The target is a DNA-binding protein from Methylobacteriaceae, or possibly one domain of it.

Target sequence: MQNDLTALYGVTIEKEDARRALRMGRDAFDAAVKAGEIPSVRIGKRHKILGAPFRRLVGLEERPAGAPIAA

The binder is a nanobody, with both chains numbered sequentially rather than by an antibody scheme.

Starting design: QVQLQESGGGLVQAGGSLRLSCTVSGRTSSSYTMGWFRQAAGKGREFVAAMSWRSGSAYHTDSVKGRFTISKDSAKNTMYLQMNSLKPEDTAVYYCAHTPKGFIETEESGYDNWGQGTQVTVSS

Modelled complex:
Amino acid sequence: MQNDLTALYGVTIEKEDARRALRMGRDAFDAAVKAGEIPSVRIGKRHKILGAPFRRLVGLEERPAGAPIAA
Amino acid sequence: QVQLQESGGGLVQAGGSLRLSCTVSGRTSSSYTMGWFRQAAGKGREFVAAMSWRSGSAYHTDSVKGRFTISKDSAKNTMYLQMNSLKPEDTAVYYCAHTPKGFIETEESGYDNWGQGTQVTVSS
Repeated sequence: MQNDLTALYGVTIEKEDARRALRMGRDAFDAAVKAGEIPSVRIGKRHKILGAPFRRLVGLEERPAGAPIAA
Repeated sequence: QVQLQESGGGLVQAGGSLRLSCTVSGRTSSSYTMGWFRQAAGKGREFVAAMSWRSGSAYHTDSVKGRFTISKDSAKNTMYLQMNSLKPEDTAVYYCAHTPKGFIETEESGYDNWGQGTQVTVSS
């Protein structure tokens, strides 16, 4: 299955991947999203996590594969 | 209870720039999102960009990405939309919108409070 680091380097991140990276329960994660503590956007019926702000939130410096830092 | 006042609209030539402002007053939650929508003549309102106020996270629709930048000045309770490289198809009434949600909404129906709008006209 998709490993957790690769899943975190998209422009948007799936909720479940972000939740697992934070080691949060589902209810706590959903509450944090609603409170604006986790950077997200609702597109249609789906919440997506905003990649760059999330990586900053959790302290991921840059891509593990040596990709340059996004501007 | 939330009141929104837009400013900064006007007439500009294609390729030019404008900066829109939206000042927020009144009672709102500690966690809210502000957005910009626009409505061209004869069309519905369409999402342009929004920002979660607490986190400062922003989201722009694809057609303006790279040309428009949403930002804020928390001390002034003011949101901005910097519009560069303007095109005639950007001509519209631009509306500021507010919702007491910490996540960014991209649909008109997800916003609770609206400004009166400011006209942006881009001539060719």

The site includes the target's helical V33 to A35, the loop after them, and strand residues S40 to I43, H47 and L50. The binder meets it mainly through CDR2 and CDR3. Every structure here is modelled, and every verdict on binding is a prediction rather than a measurement. Each variant is made from, and compared with, the best so far, called the working design.

## Variant 1

Q: If F103M is made in CDR3, is the predicted binding stronger or weaker?

A: Weaker. F103 lies against the target's V33, K34, S40, R42 and H47, and with methionine no reliable pose emerges. A flexible chain may fill this surface less well than a ring.

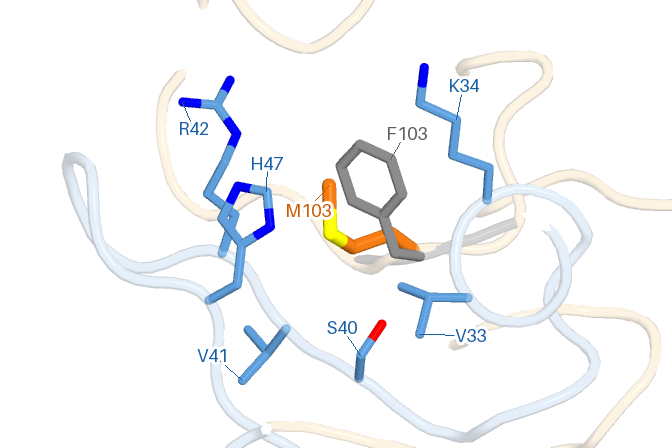
F103M beside target V33, K34, R42 and H47, with the old side chain gray, the new one orange and target residues blue. Here and below, any dashes link polar atoms that lie close in one sampled model; the text counts only contacts that most of the models share.

## Variant 2

Q: How does S52G in CDR2 affect the modelled bound state?

A: It is essentially unaltered. Serine only grazes the target's G36 and glycine makes no lasting contact, so the hydroxyl seems to contribute little.

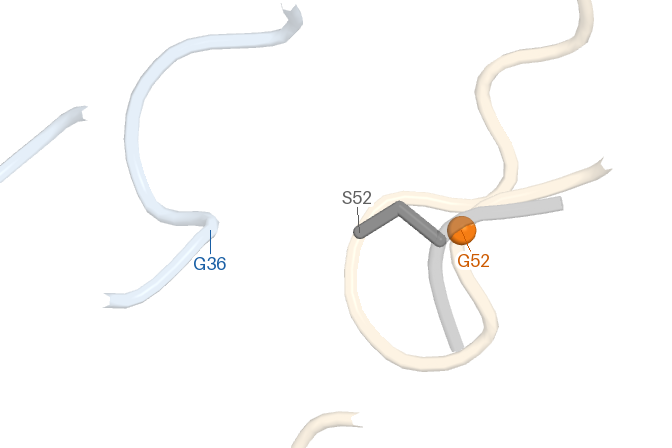
S52G near target G36.

## Variant 3

Q: Is F103V predicted to be beneficial, detrimental or neutral?

A: Neutral. Valine keeps the target's V33 and H47 but gives up K34, S40 and R42. Meanwhile, the binder's K101 no longer sits near the target's like-charged R42, which may offset the lost packing. A ring is evidently not essential here.

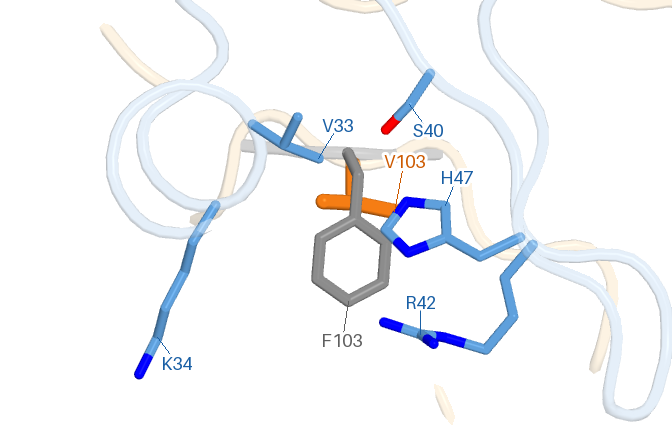
F103V with target V33, K34, S40, R42 and H47.

## Variant 4

Q: With Y59R in CDR2 and F103K together, would you expect a stronger or weaker binder?

A: Much weaker, by prediction. Y59 covers the target's hydrophobic V41, I43 and L50, and the variant has no dependable pose. Positive charge plausibly suits neither that patch nor position 103, near the target's K34 and R42, but the two effects cannot be separated.

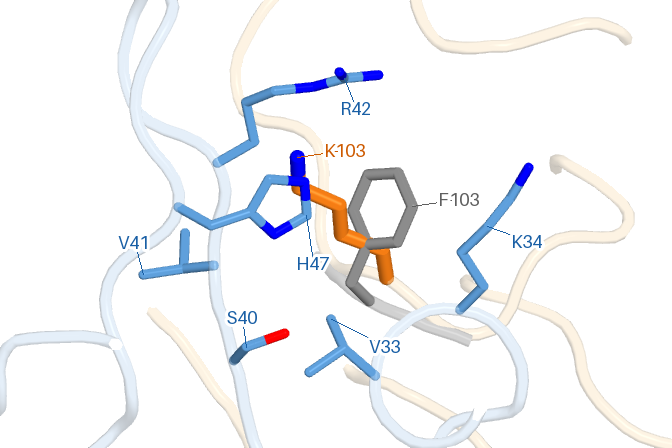
F103K laid onto the earlier design's pose, near target V33, K34, R42 and H47.

## Variant 5

Q: What does S57G in CDR2 do to the modelled bound state?

A: It stabilises it. Serine rests on the target's P53, whereas glycine only brushes P39, L50 and P53. The binder's S55 now packs against target P39, while its E105 stops packing against target R42. Glycine may let the loop settle differently. This variant becomes the working design.

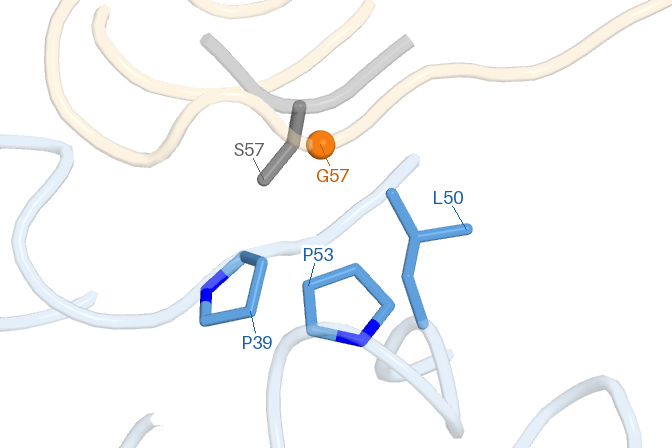
S57G with target P39, L50 and P53.

## Variant 6

Q: Which predicted label fits A58S with Y59R: beneficial, detrimental or neutral?

A: Strongly detrimental. A58 only skims the target's L50, whereas Y59 covers the hydrophobic patch, and the variant cannot be placed reliably. Y59R is the likelier cause, though it is not isolated.

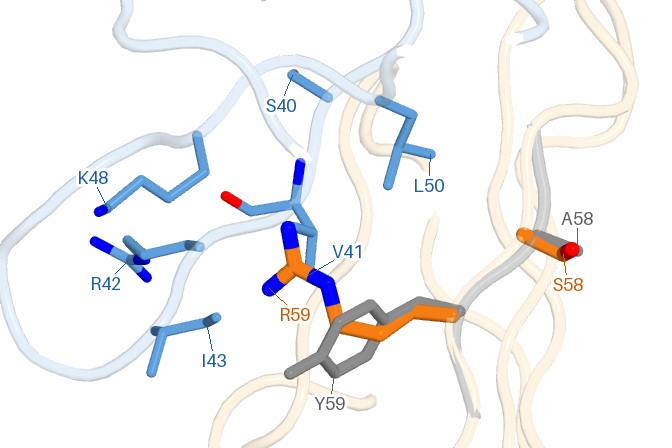
A58S and Y59R laid onto the earlier design's pose, near target V41, I43 and L50.

## Variant 7

Q: Does R54W in CDR2 give stronger or weaker predicted binding?

A: Much weaker. R54 hydrogen-bonds to the backbone of target A35 and lies along G36 and E37. Tryptophan yields no convincing pose, perhaps because a rigid ring cannot reproduce arginine's reach or its positive charge near the acidic E37.

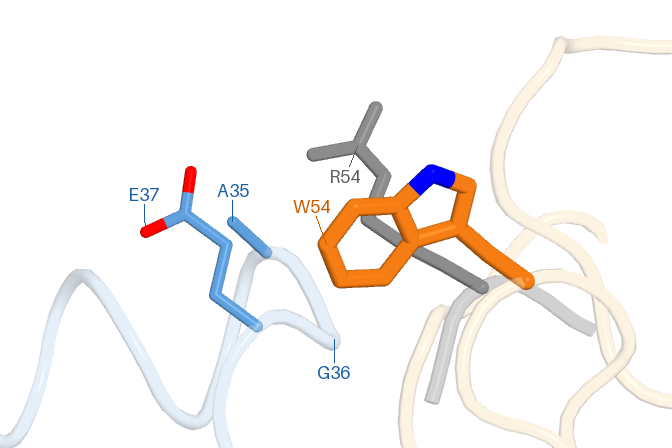
R54W with target A35, G36 and E37.

## Variant 8

Q: How would you characterise the impact of Y59K on the modelled bound state?

A: It is greatly destabilised. This substitution alone leaves the pose uncertain. A slender, charged lysine is probably a poor cover for the target's V41, I43 and L50 compared with tyrosine's broad ring.

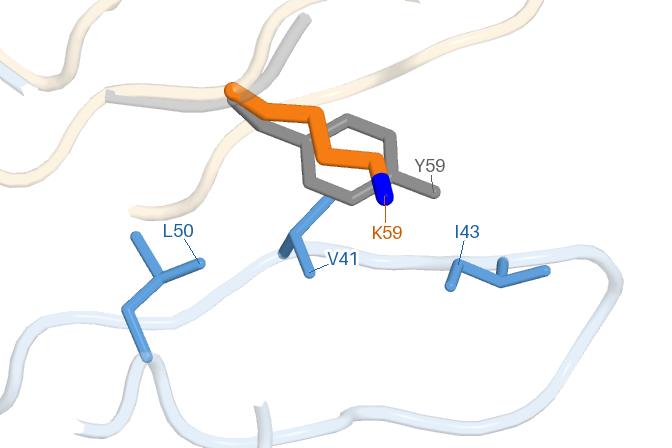
Y59K with target V41, I43 and L50.

## Variant 9

Q: Are S52A and S55T together predicted to be beneficial, detrimental or neutral?

A: Neutral. Alanine has no persistent target contact. Threonine trades serine's packing on target P39 for glancing contacts with G36, E37 and P39. These modest changes seem to add no real grip, and neither is kept.

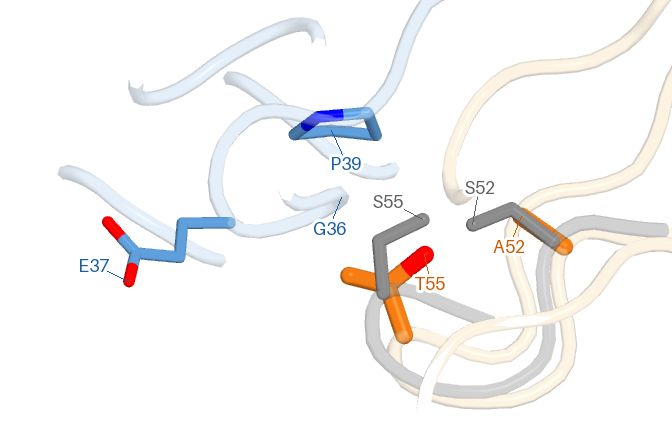
S52A and S55T with target G36, E37 and P39.

## Variant 10

Q: If G102S is made in CDR3, is the predicted binding stronger or weaker?

A: Weaker. Glycine forms a backbone-to-backbone hydrogen bond with target K34, while serine bonds to the backbones of K34 and G36. The binder's Y59 gains target T12 and its T106 pairs backbones with target R42, but its S31 loses a hydrogen bond to target A35. These mixed changes do not clearly explain the decline.

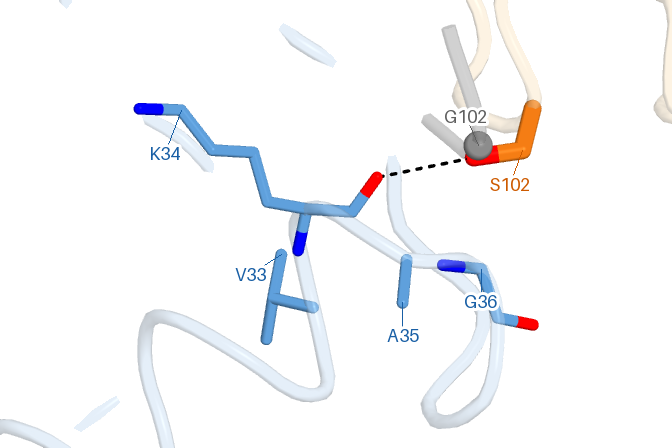
G102S with target V33, K34, A35 and G36.

## Variant 11

Q: What is the effect of S52T on the modelled bound state?

A: Little or none. Threonine, like glycine and alanine, finds no stable contact. The binder's Y59 picks up target T12, while its S31 and S55 let go of target A35 and P39 respectively.

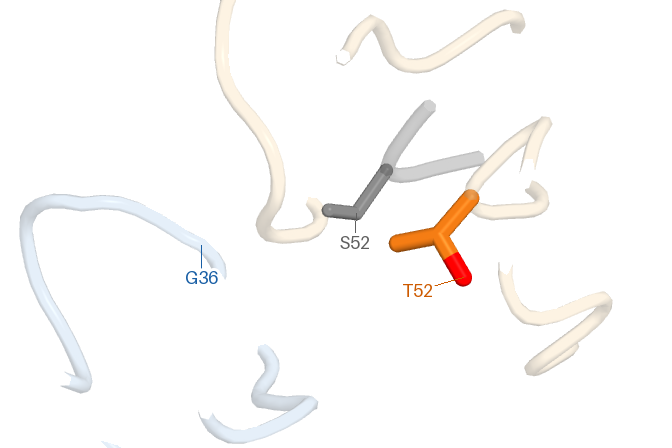
S52T near target G36.

## Variant 12

Q: Choose a predicted label for G57Y with I104L in CDR3: beneficial, detrimental or neutral.

A: Neutral. Tyrosine packs against the target's P39, L50 and P53 and hydrogen-bonds to the S40 backbone. Leucine preserves isoleucine's packing on target V41 and its backbone bonds with S40 and R42. The binder's F103 regains target K34, but its S55 loses target P39 and its Y59 loses target I43. Gains and losses may cancel, and the working design stays.

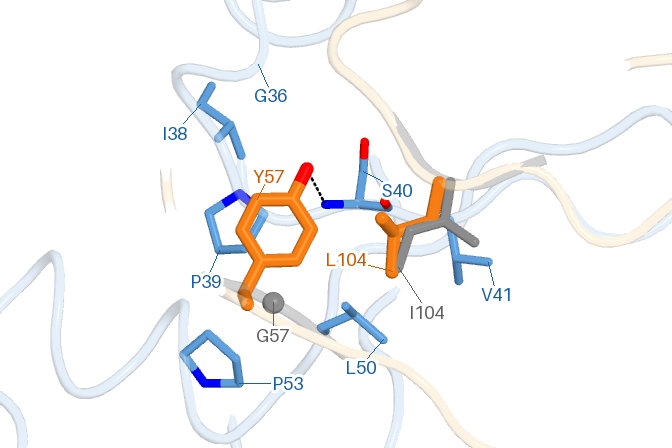
G57Y and I104L with target P39, S40, V41, L50 and P53.

## Variant 13

Q: Would S52L with Y59G make a stronger or weaker binder in the model?

A: Much weaker. No trustworthy pose remains. Glycine strips away the ring covering the target's V41, I43 and L50, which could account for the result, so leucine at 52 cannot be judged.

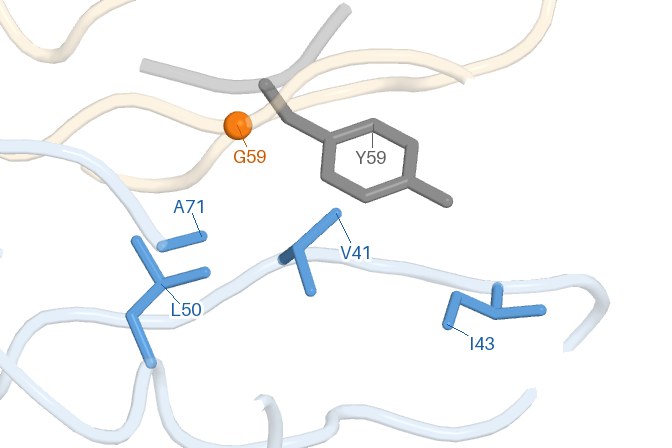
Y59G with target V41, I43, L50 and A71.

## Variant 14

Q: How does the modelled bound state respond to Y59S?

A: It is greatly destabilised, with no settled pose. Serine keeps a hydroxyl and adds no charge, so the missing ingredient is probably the ring's hydrophobic surface against the target's V41, I43 and L50.

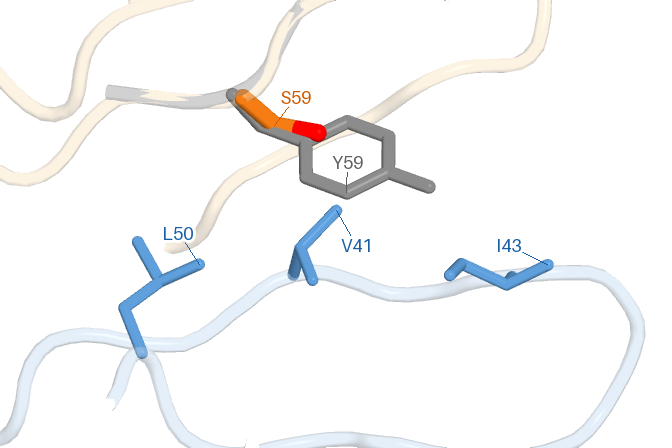
Y59S laid onto the earlier design's pose, near target V41, I43 and L50.

## Variant 15

Q: Is the predicted effect of F103Y beneficial, detrimental or neutral?

A: Neutral. Tyrosine holds on to the target's R42 and H47 but leaves V33 and S40. As with valine, a smaller footprint is tolerated, and the contact with H47 survives.

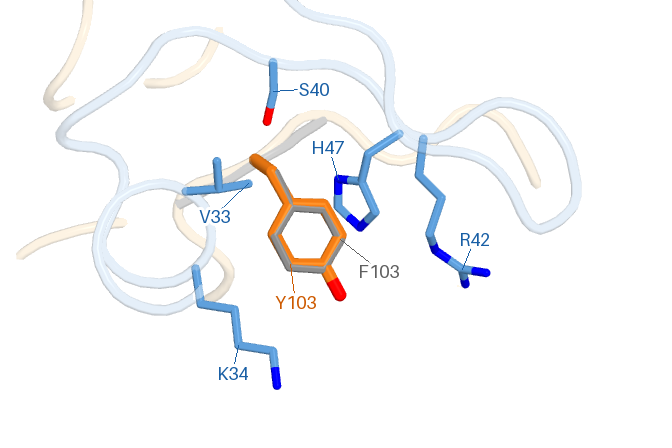
F103Y with target V33, S40, R42 and H47.

## Variant 16

Q: With R54V, is the predicted binding stronger or weaker?

A: Much weaker, and the pose becomes unreliable. Valine's short side chain cannot hydrogen-bond to target A35 or complement E37. Since bulky tryptophan fares as badly, arginine's polar chemistry probably matters more than size alone.

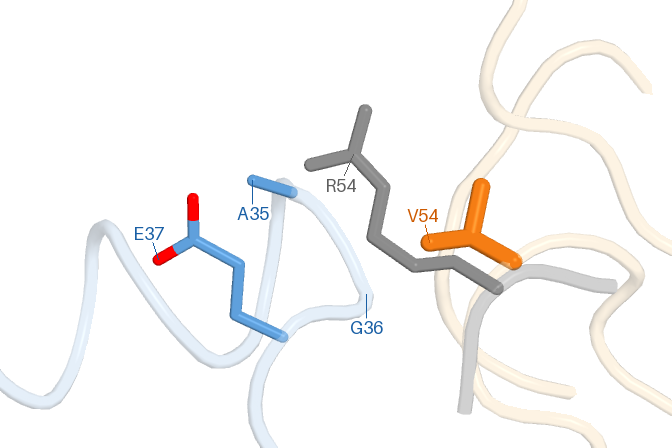
R54V with target A35, G36 and E37.

## Variant 17

Q: What do Y59M and F103L together do to the modelled bound state?

A: They destabilise it severely. Both substitutions stay hydrophobic, but the rings facing the target's V41 and H47 respectively are gone, and no credible pose is found. Earlier variants make position 59 the main suspect, although leucine may contribute.

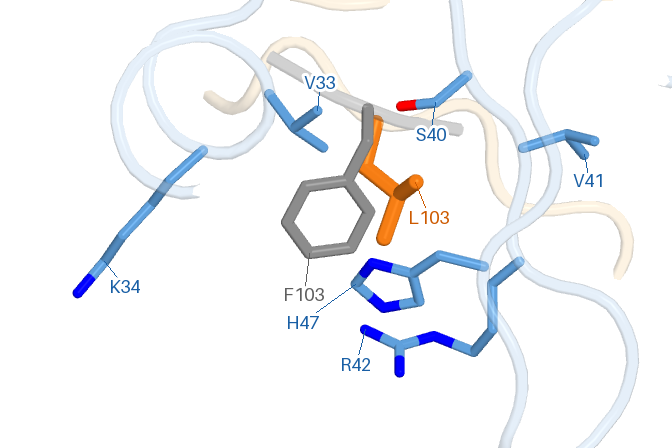
F103L with target V33, S40, R42 and H47.

## Variant 18

Q: Would you label G102K with F103W beneficial, detrimental or neutral for predicted binding?

A: Beneficial. Lysine exchanges glycine's backbone bond to target K34 for packing on A35 and G36. Tryptophan lies against the target's K34 and H47, leaving V33, S40 and R42. The binder's Y59 gains target T12, its E105 packs on target R42 again, and its K101 is no longer close to that arginine, though its S31 loses the bond to target A35.

New packing and less repulsion may explain the gain, but neither substitution can be credited alone. Both enter the working design.

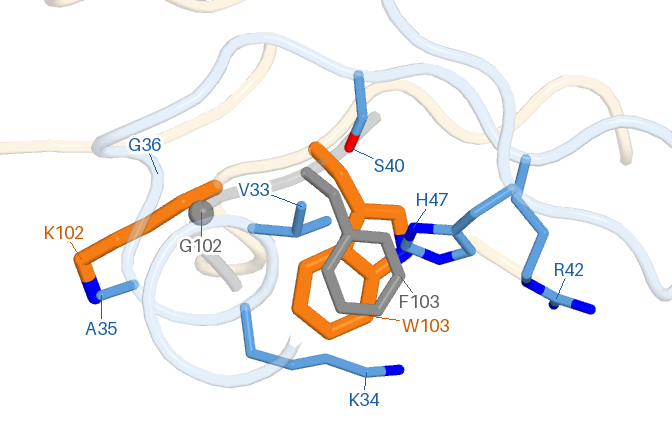
G102K and F103W with target K34, A35, G36 and H47.

## Variant 19

Q: If S52M is made, is the predicted binding stronger or weaker?

A: Stronger. Serine by now has no consistent target contact, whereas methionine packs against the target's G36 and P39, and the binder's K102 gives up G36. A long nonpolar chain seems to reach a surface that glycine, alanine and threonine miss. The substitution is kept.

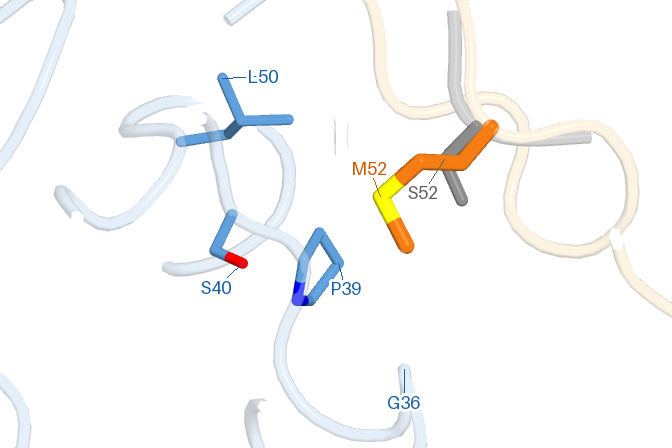
S52M with target G36, P39, S40 and L50.

## The resulting design

The best design overall carries S52M, S57G, G102K and F103W. It is predicted to bind far better than the starting design, with a confidently modelled interface.

Final sequence: QVQLQESGGGLVQAGGSLRLSCTVSGRTSSSYTMGWFRQAAGKGREFVAAMMWRSGGAYHTDSVKGRFTISKDSAKNTMYLQMNSLKPEDTAVYYCAHTPKKWIETEESGYDNWGQGTQVTVSS

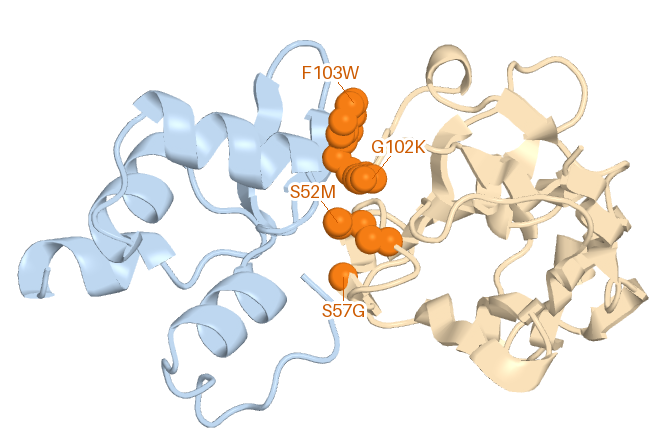
The whole final complex, with the target pale blue, the binder pale orange and side chains that differ from the start as orange spheres.

## What this target wants

The predictions favor tyrosine at binder position 59, covering the target's V41, I43 and L50 and, in the final model, V11 and T12. They also favor keeping the binder's R54: both replacements are very costly, although it is not among the final model's main contacts.

In CDR3, binder residue 104 pairs its backbone with target S40 and R42 and needs, it seems, an aliphatic side chain such as isoleucine or leucine against V41. The binder's E105 forms a salt bridge with target R42, and its T106 bonds to that residue's backbone, though neither is varied here.

Around this core, the predictions favor binder M52 against target G36 and P39, glycine over serine at 57, and the K102 and W103 pair against target K34, A35 and H47. They argue against small or charged residues at 59, hydrophobic replacements at 54, and G102S or F103M on their own. Extra contacts alone do not guarantee better predicted binding.